Interviewer: The target is an EfeO-type cupredoxin-like domain-containing protein from Geodermatophilaceae: MGTVTTAEDGVQEVTIQTPDDYVFVPDTFTVAPGRVRLTVQSTAAQATHNFRFTPGAGVEEIPEEIPLLAAGDTETIEFEVTAPGDHPFECSFHVQLGQIGVMTVRG

The starting binder is a nanobody: QLQLVESGGGLVQAGGSMRLSCAASGSTGKELSGWHRQAPGKQRELVAAILGGVIYYDDSVKGRFTISRDNTKNTVYLQMNSLKVEDTAVYYCAREVIIGGKAVNYWGQGTQVTVSS

Modelled complex:
């Protein structure tokens, strides 16, 4: 989990998890500029999560999001990043509890 | 323990409106509140959720349903407009509470909503 690999189609694939503890596991990962396929897997028994890049916080806007990730569900988004820099992300339901992370685009 | 009591369900004709209420004891106002529904033969599914300024609606109810919360009464509402026969279900309110750093869901007993054509 959290390891970025490049698929045969050239897309960078990464999976992160979110359990009942209101965290992302891992809460950081690094990609190169290019296409990214991010999978968020809920390992929660109870918690409801989502995933978005924090609006206005990254070096560029990434509008792709997972608006609902029910307990035990898995969802995937695909997007492209071009500029080096950081992209904070969050569960917008639980950001006040510290459910946050950072994707870094290396320069 | 957190106790949840739904009210407001019943029989309504298609195109009608209904408001569900979910009163809670022991609420802090900081827990994720949700309305779920379970139609006959189907899985329970989240219809709407609210925490602070963050609101979620299932696509099937967007524009027709509105979730809101009155923190002074510890009550969460679901206003349902333009009801369709397919909205027929038992509606459950839920609160996601943090205990020991982990999510624990509390559920109401459910209220039947029946939409007739």
């Amino acid at each position: 989990m959290g390891t970025v690999t490049t698929a045969e189609d050239g897309v960078q694939e990464v999976t992160i998890q979110t359990p009942d503890d209101y965290v992302f596991v891992p809460d950081t990962f690094t990609v190169a500029p290019g296409r990214v396929r991010l999978t968020v897997q809920s390992t929660a028994a109870q918690a409801t999560h989502n995933f978005r890049f924090t609006p206005g916080a990254g070096v560029e806007e990434i509008p792709e999001e997972i608006p609902l990730l029910a307990a035990g569900d898995t969802e995937t988004i695909e997007f492209e990043v071009t500029a080096p820099g950081d992209h904070p992300f969050e569960c917008s339901f639980h950001v006040q509890l510290g459910q946050i992370g950072v994707m870094t685009v290396r320069g | 323990q957190l106790q949840l009591v739904e009210s407001g369900g019943g029989l309504v004709q298609a195109g009608g409106s209904m408001r569900l209420s979910c009163a809670a004891s022991g609420s802090t106002g900081k827990e994720l509140s949700g309305w779920h529904r379970q139609a006959p033969g189907k899985q329970r599914e989240l219809v709407a959720a609210i925490l602070g300024g963050v609101i979620y609606y299932d696509d099937s109810v967007k524009g027709r349903f509105t979730i809101s919360r009155d923190n002074t009464k510890n009550t969460v509402y679901l206003q349902m407009n333009s009801l369709k026969v397919e909205d027929t279900a038992v509606y459950y309110c839920a609160r996601e509470v943090i205990i020991g750093g982990k999510a624990v869901n509390y559920w109401g007993q459910g209220t039947q909503v029946t939409v007739s054509s």

Which part of the target are we looking at?

Designer: A site made mostly of loops, comprising target residues D20, D21, Y22, Q46, A47, T48, P67, L68, S92, F93 and H94, plus the helical Q96 and L97. Numbering runs sequentially along each chain, with no antibody scheme. All the structures and binding effects here are computed by a structure prediction model, not measured in a laboratory.

Interviewer: What does E96I, in the binder's CDR3, do?

Designer: The starting design has no reliable placement on the target, so E96 has no assignable partners. The mutant is a poorer predicted binder and also lacks a clear placement. It trades a charge for a branched hydrocarbon, but no contacts explain the decline.

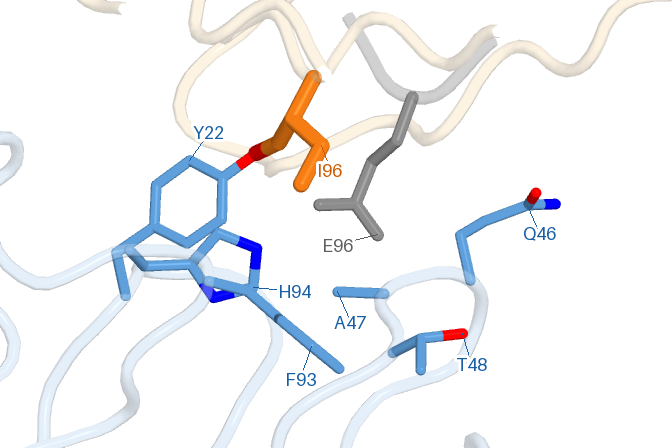
E96I is shown near target Y22, T48 and H94, with the old side chain gray, the new one orange and target residues blue. Only one of the repeated predictions is pictured each time, with dashes for its possible hydrogen bonds; a bond that most other predictions lack is treated as absent in the text.

Interviewer: And V54H in CDR2?

Designer: What the valine touches is unknown. With the larger, more polar histidine, the design is expected to be a weaker binder. Its position remains uncertain, so the start stays as the working design.

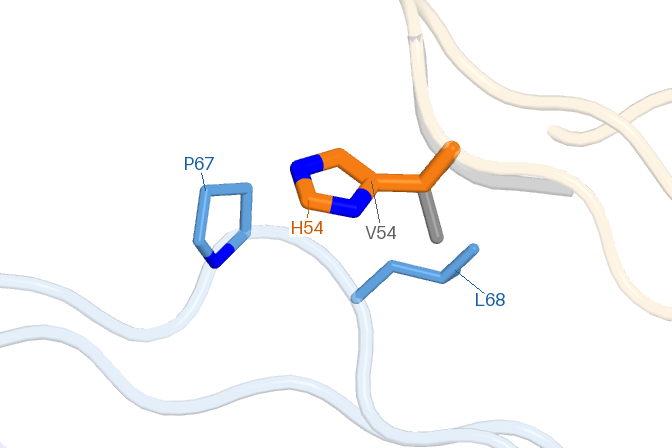
V54H is shown near target P67 and L68, with the old binder laid onto the new pose.

Interviewer: What about G101M in CDR3?

Designer: The glycine has no established contacts, and replacing it gives a poorer predicted binder, still without a settled pose. Methionine may restrict a turn that glycine allows, though that is only an inference from general chemistry.

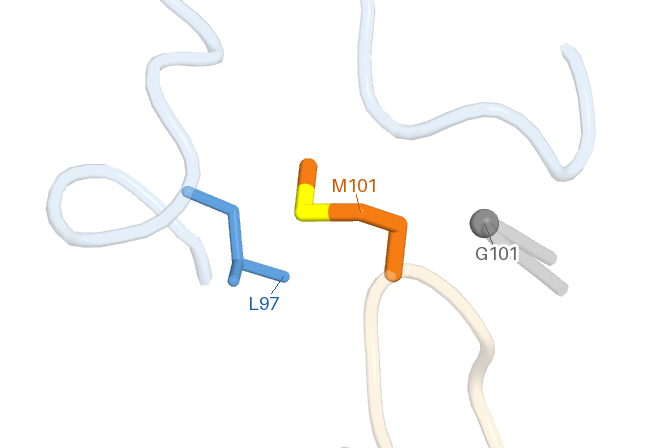
G101M is shown with target L97.

Interviewer: Suppose CDR3 takes two mutations, A103Q/N105V.

Designer: Neither original residue can be placed against the target. The pair is expected to make a weaker binder. The docking stays unclear, and the effects of the two mutations can't be separated.

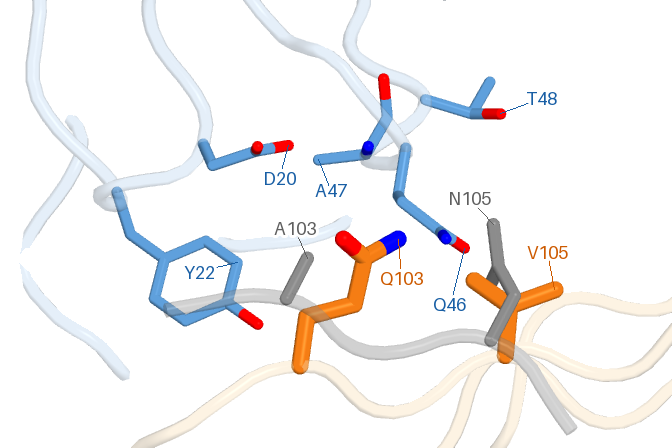
A103Q/N105V is shown with target D20, Y22, Q46, A47 and T48.

Interviewer: How does K102N fare in the same loop?

Designer: The lysine's partners are undetermined, and the asparagine version is a poorer predicted binder. It gives up length and a positive charge, but without a trustworthy complex I can't say whether either matters.

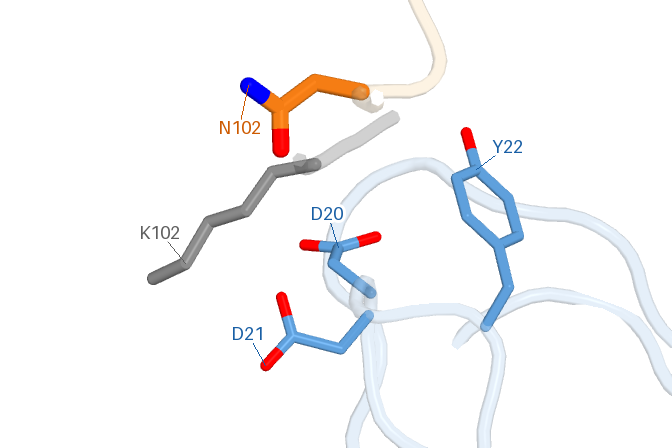
K102N is shown beside target D20, D21 and Y22.

Interviewer: What if N105Y puts an aromatic ring in CDR3?

Designer: N105 has no dependable contacts to compare against. The tyrosine design is expected to be a weaker binder, and its extra surface doesn't settle the nanobody onto the target.

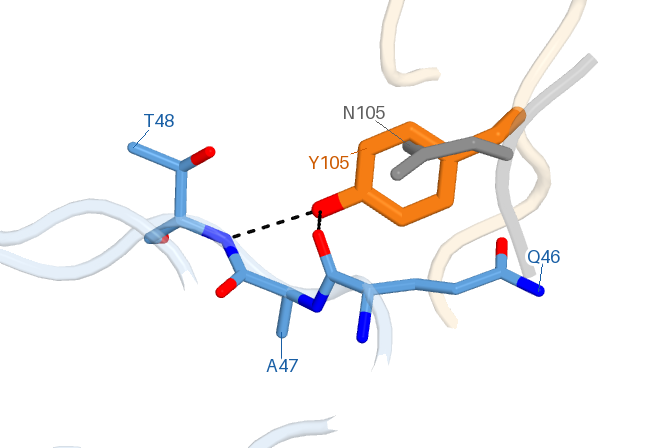
N105Y is shown near target Q46, A47 and T48.

Interviewer: And adding a charge with A103E?

Designer: The alanine's surroundings are uncertain in the working design. Glutamate makes a poorer predicted binder, again with no clear pose. Either size or charge could be responsible.

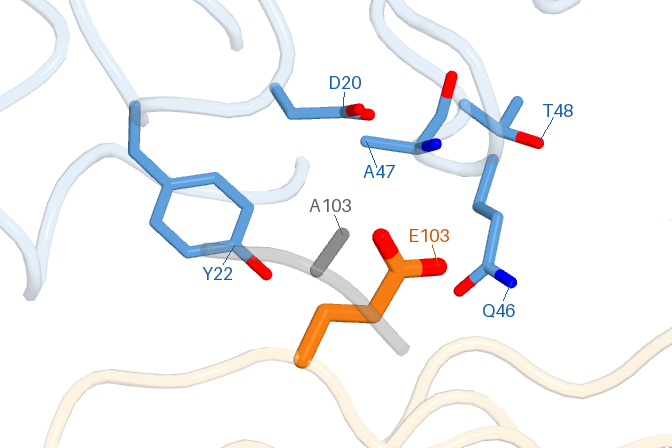
A103E is shown among target D20, Y22, Q46, A47 and T48.

Interviewer: What about Y56I/N105Q, spanning CDR2 and CDR3?

Designer: I can't assign partners to either old residue. Together the mutations are expected to give a weaker binder. One removes an aromatic ring and the other lengthens an amide side chain, but the unresolved docking singles out neither.

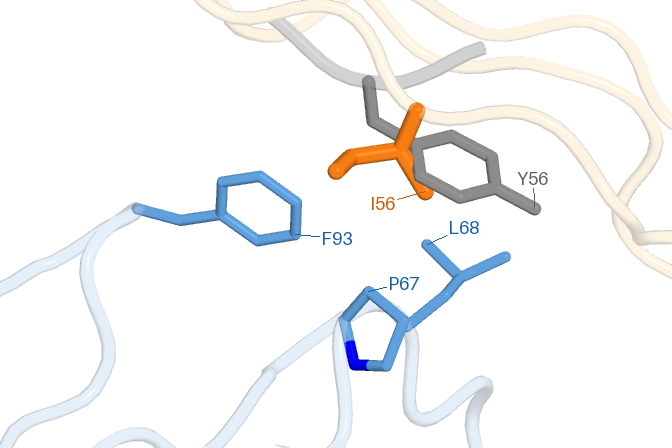
Y56I is shown with target P67, L68 and F93.

Interviewer: N105D keeps nearly the same shape. What happens?

Designer: It replaces that same unplaced asparagine with an acid, and the result is a poorer predicted binder with no firm pose. Four different replacements here have now accompanied a decline, two of them alone, which suggests that asparagine suits the position.

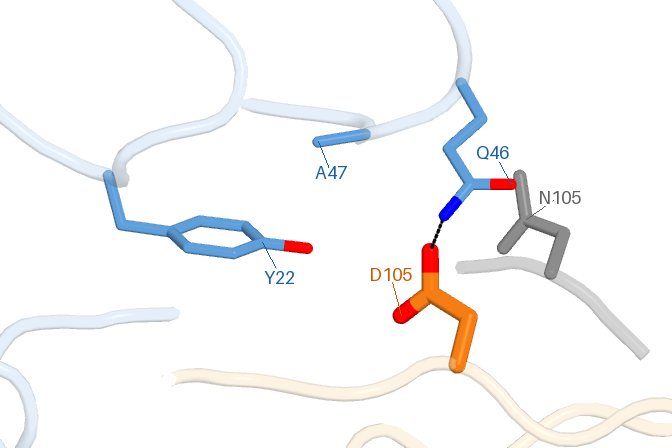
N105D is shown near target Y22, Q46 and A47.

Interviewer: And L51H/V97T?

Designer: These make two hydrophobic residues more polar, one in CDR2 and one in CDR3, neither with known partners. The design is expected to be a weaker binder, and its placement is too doubtful to say why. The working design is still the starting sequence.

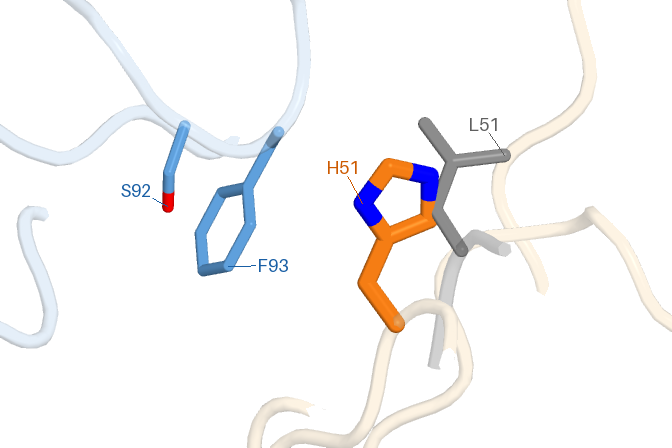
L51H is shown beside target S92 and F93.

Interviewer: What does I98P do in CDR3?

Designer: The isoleucine has no assignable contacts either. With proline, the nanobody is a far better predicted binder, and this becomes the working design. It now adopts a credible pose, with P98 resting against target Y22 and L97. Proline restricts the backbone, so it may hold CDR3 in a shape that fits, while its ring offers a compact nonpolar surface to those two side chains.

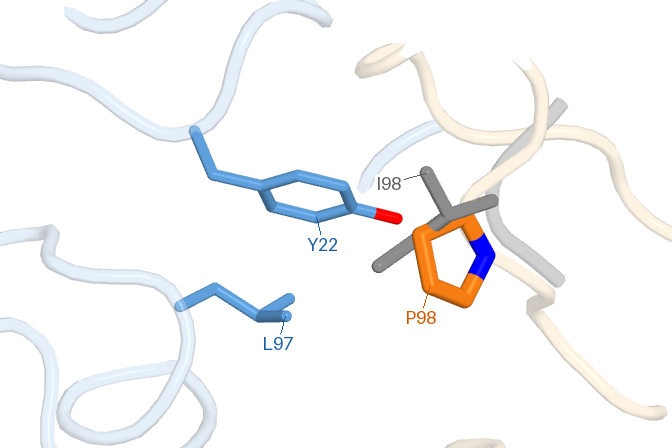
I98P is shown with target Y22 and L97.

Interviewer: From there, what about L32S/V104L?

Designer: L32 in CDR1 lies against target T48 and F93, while V104 in CDR3 only grazes target Q46. Predicted binding is about the same, so the pair isn't kept. S32 makes no consistent contact, L104 still just brushes Q46, and binder N105 loses a hydrogen bond to Q46. The contacts don't explain why those losses cost so little.

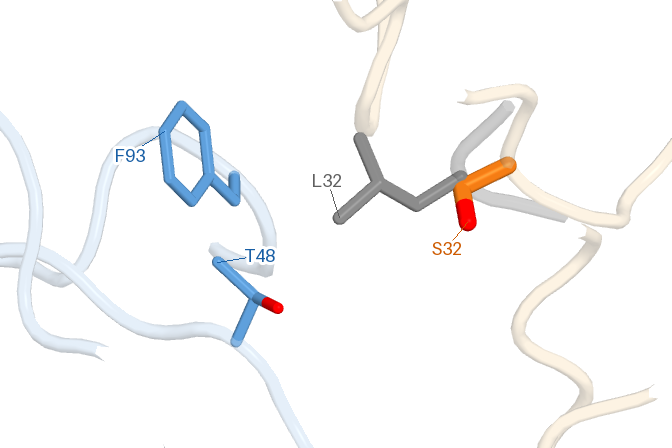
L32S is shown near target T48 and F93.

Interviewer: How about A103M?

Designer: In the working design, A103 forms a backbone-to-backbone hydrogen bond with target D20 and nestles against Y22, Q46 and A47. Methionine is expected to make a far weaker binder. The reliable pose disappears altogether. Probably the two backbones approach so closely that only a small side chain fits, which is consistent with the earlier glutamine and glutamate designs.

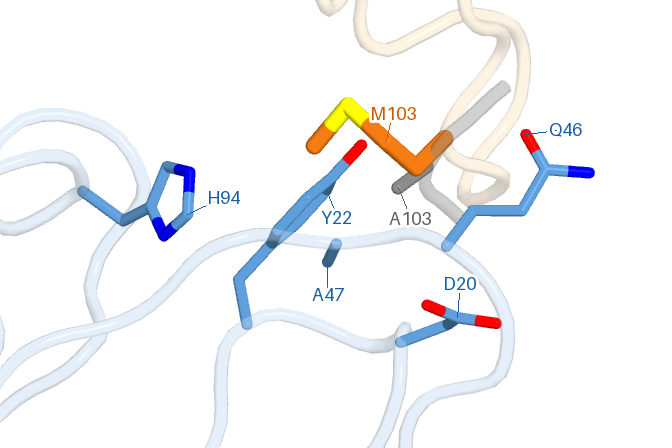
A103M is shown among target D20, Y22, Q46, A47 and H94.

Interviewer: What does K102N do with P98 present?

Designer: Here the lysine leans on target D21. Predicted binding is essentially unchanged, and lysine stays. Asparagine only skims target D20, D21 and Y22. Nearby, binder E96 gains a hydrogen bond and packing with target T48 but loses its bond to H94, and binder A103 loses contact with target Y22. These shifts may offset one another. The same mutation was unfavorable in the starting design, so its effect seems to depend on the surrounding loop.

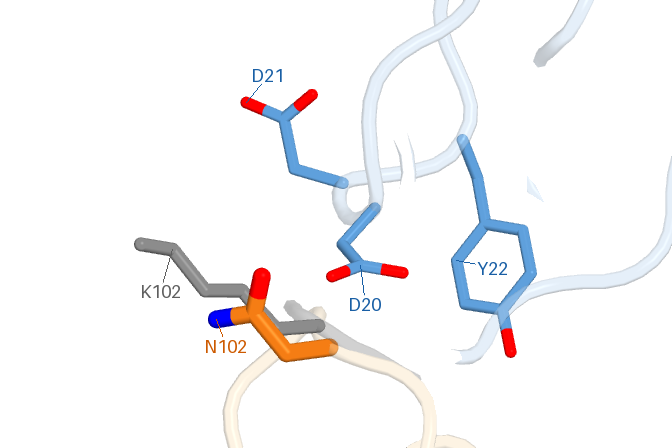
K102N is shown with target D20, D21 and Y22.

Interviewer: And L51F in CDR2?

Designer: The leucine touches target F93. Phenylalanine gives a better predicted binder and joins P98 in the working design. It keeps the F93 contact and also reaches target H94, so the gain plausibly comes from a broad ring covering more of this aromatic patch.

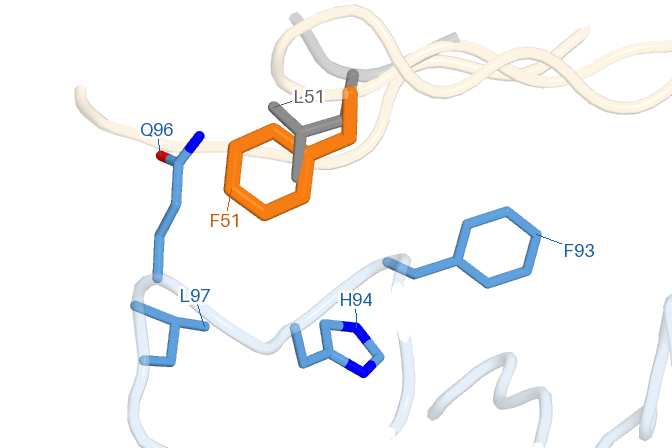
L51F is shown near target F93, H94, Q96 and L97.

Interviewer: What about V54T, a little further along?

Designer: V54 sits against target S92 and F93. The threonine design is expected to bind about equally well, so valine remains. Threonine has a similar shape, keeps both contacts and adds a hydrogen bond to the S92 backbone. That bond may only repay the cost of taking the hydroxyl out of water.

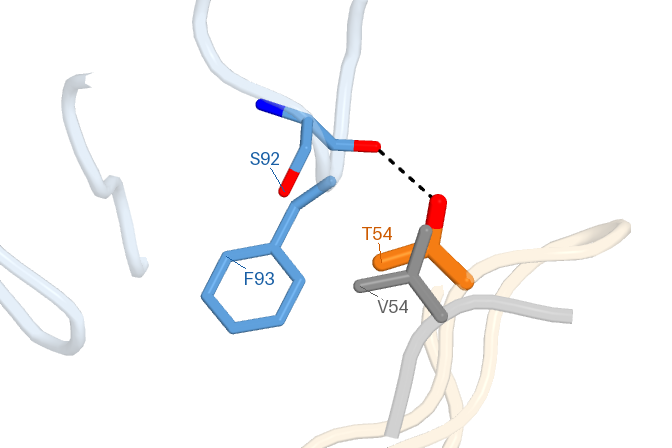
V54T is shown beside target S92 and F93.

Interviewer: What happens with K30I/F51A?

Designer: K30 in CDR1 has no persistent partner, while F51 covers target F93 and H94. The combination is expected to be a stronger binder, and both mutations enter the working design. I30 meets Q96 and L97 on the target's helix, and A51 retains F93 but gives up H94. The new nonpolar contact may outweigh the loss of the ring. Neither mutation appears alone, though, so I can't divide the credit or say that alanine is preferable to phenylalanine.

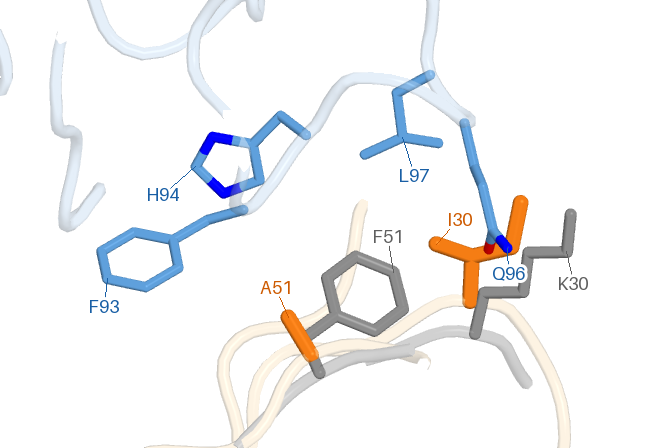
K30I/F51A is shown with target F93, H94, Q96 and L97.

Interviewer: And K102F/A103E in CDR3?

Designer: K102 contacts target D21. A103 has its backbone bond to target D20 and fits against D20, Y22, Q46 and A47. This design is a far poorer predicted binder and is set aside. F102 hardly reaches target Y22. E103 hydrogen-bonds to Y22 and still touches Y22, Q46 and A47, but the D20 bond is gone. Binder E96 also loses its bonds to target Y22 and H94 and its contact with A47, while gaining a bond to T48. A larger, acidic residue near two target aspartates may displace the loop, although replacing the lysine could contribute too.

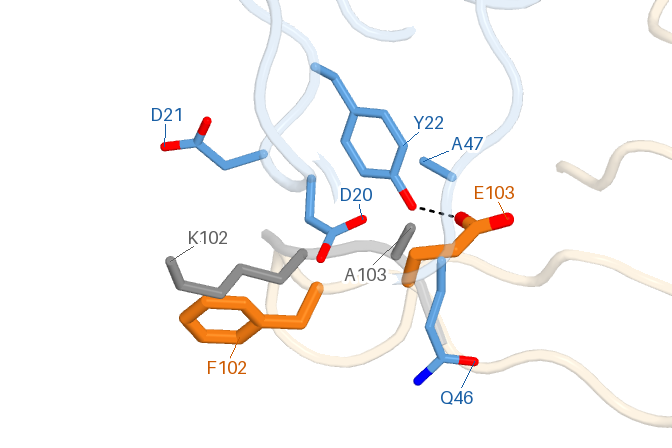
K102F/A103E is shown among target D20, D21, Y22, Q46 and A47.

Interviewer: How does E96N fare?

Designer: E96 hydrogen-bonds to target Y22, H94 and the backbone of T48, and lies against A47. With asparagine, the nanobody is expected to be a far weaker binder, so glutamate stays. N96 keeps a bond to Y22 and makes one to the target's Q46 backbone, but loses the other contacts. The shorter, neutral side chain probably can't span the same hydrogen-bond donors. The earlier isoleucine has no side-chain acceptor at all.

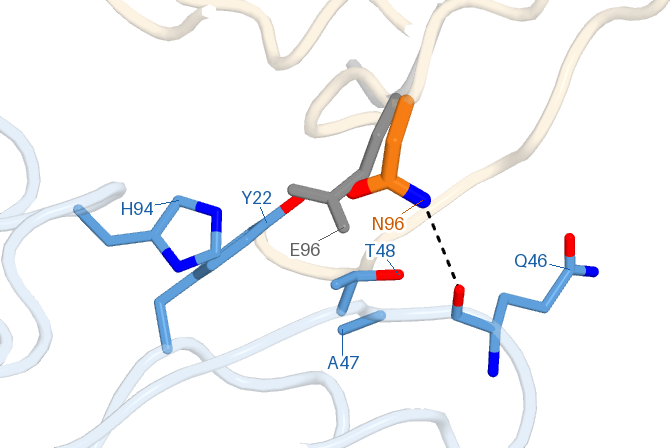
E96N is shown with target Y22, Q46, A47, T48 and H94.

Interviewer: Which design comes out best overall?

Designer: The one carrying K30I/L51A/I98P relative to the start. It is a far better predicted binder than the starting design, with moderate confidence in the modelled interface. Its sequence is: QLQLVESGGGLVQAGGSMRLSCAASGSTGIELSGWHRQAPGKQRELVAAIAGGVIYYDDSVKGRFTISRDNTKNTVYLQMNSLKVEDTAVYYCAREVPIGGKAVNYWGQGTQVTVSS

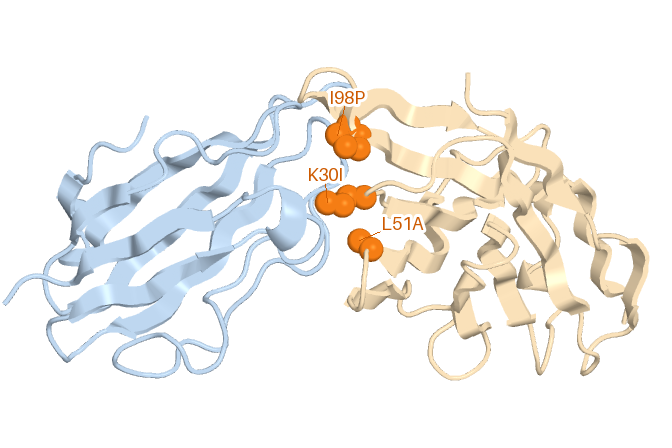
The whole final complex is shown with the target pale blue, the binder pale orange and the side chains that differ from the start as orange spheres.

Interviewer: So what does this target want from a binder?

Designer: The predictions favor a closely fitted CDR3. That means proline at binder position 98, against target Y22 and L97, and glutamate at 96, long enough to link target Y22, H94 and the T48 backbone. They favor a small alanine at 103, where the backbone pairs with target D20, and asparagine at 105, which hydrogen-bonds with target Q46 through both backbone and side chain.

Around that loop, they favor mostly nonpolar surfaces. Binder L32, A51, V54 and Y56 gather around target F93, while Y56 and framework L46 cover target L68. Binder I30 reaches the target's helix, though its support comes only in combination with A51. There is some latitude, since V54T, K102N and L32S/V104L leave predicted binding about level once P98 is present.

What the predictions disfavor is a bulky or acidic residue at 103, or a shorter or nonpolar replacement for E96. Nor does a new hydrogen bond ensure stronger predicted binding, especially when it comes at the expense of the bonds CDR3 already makes.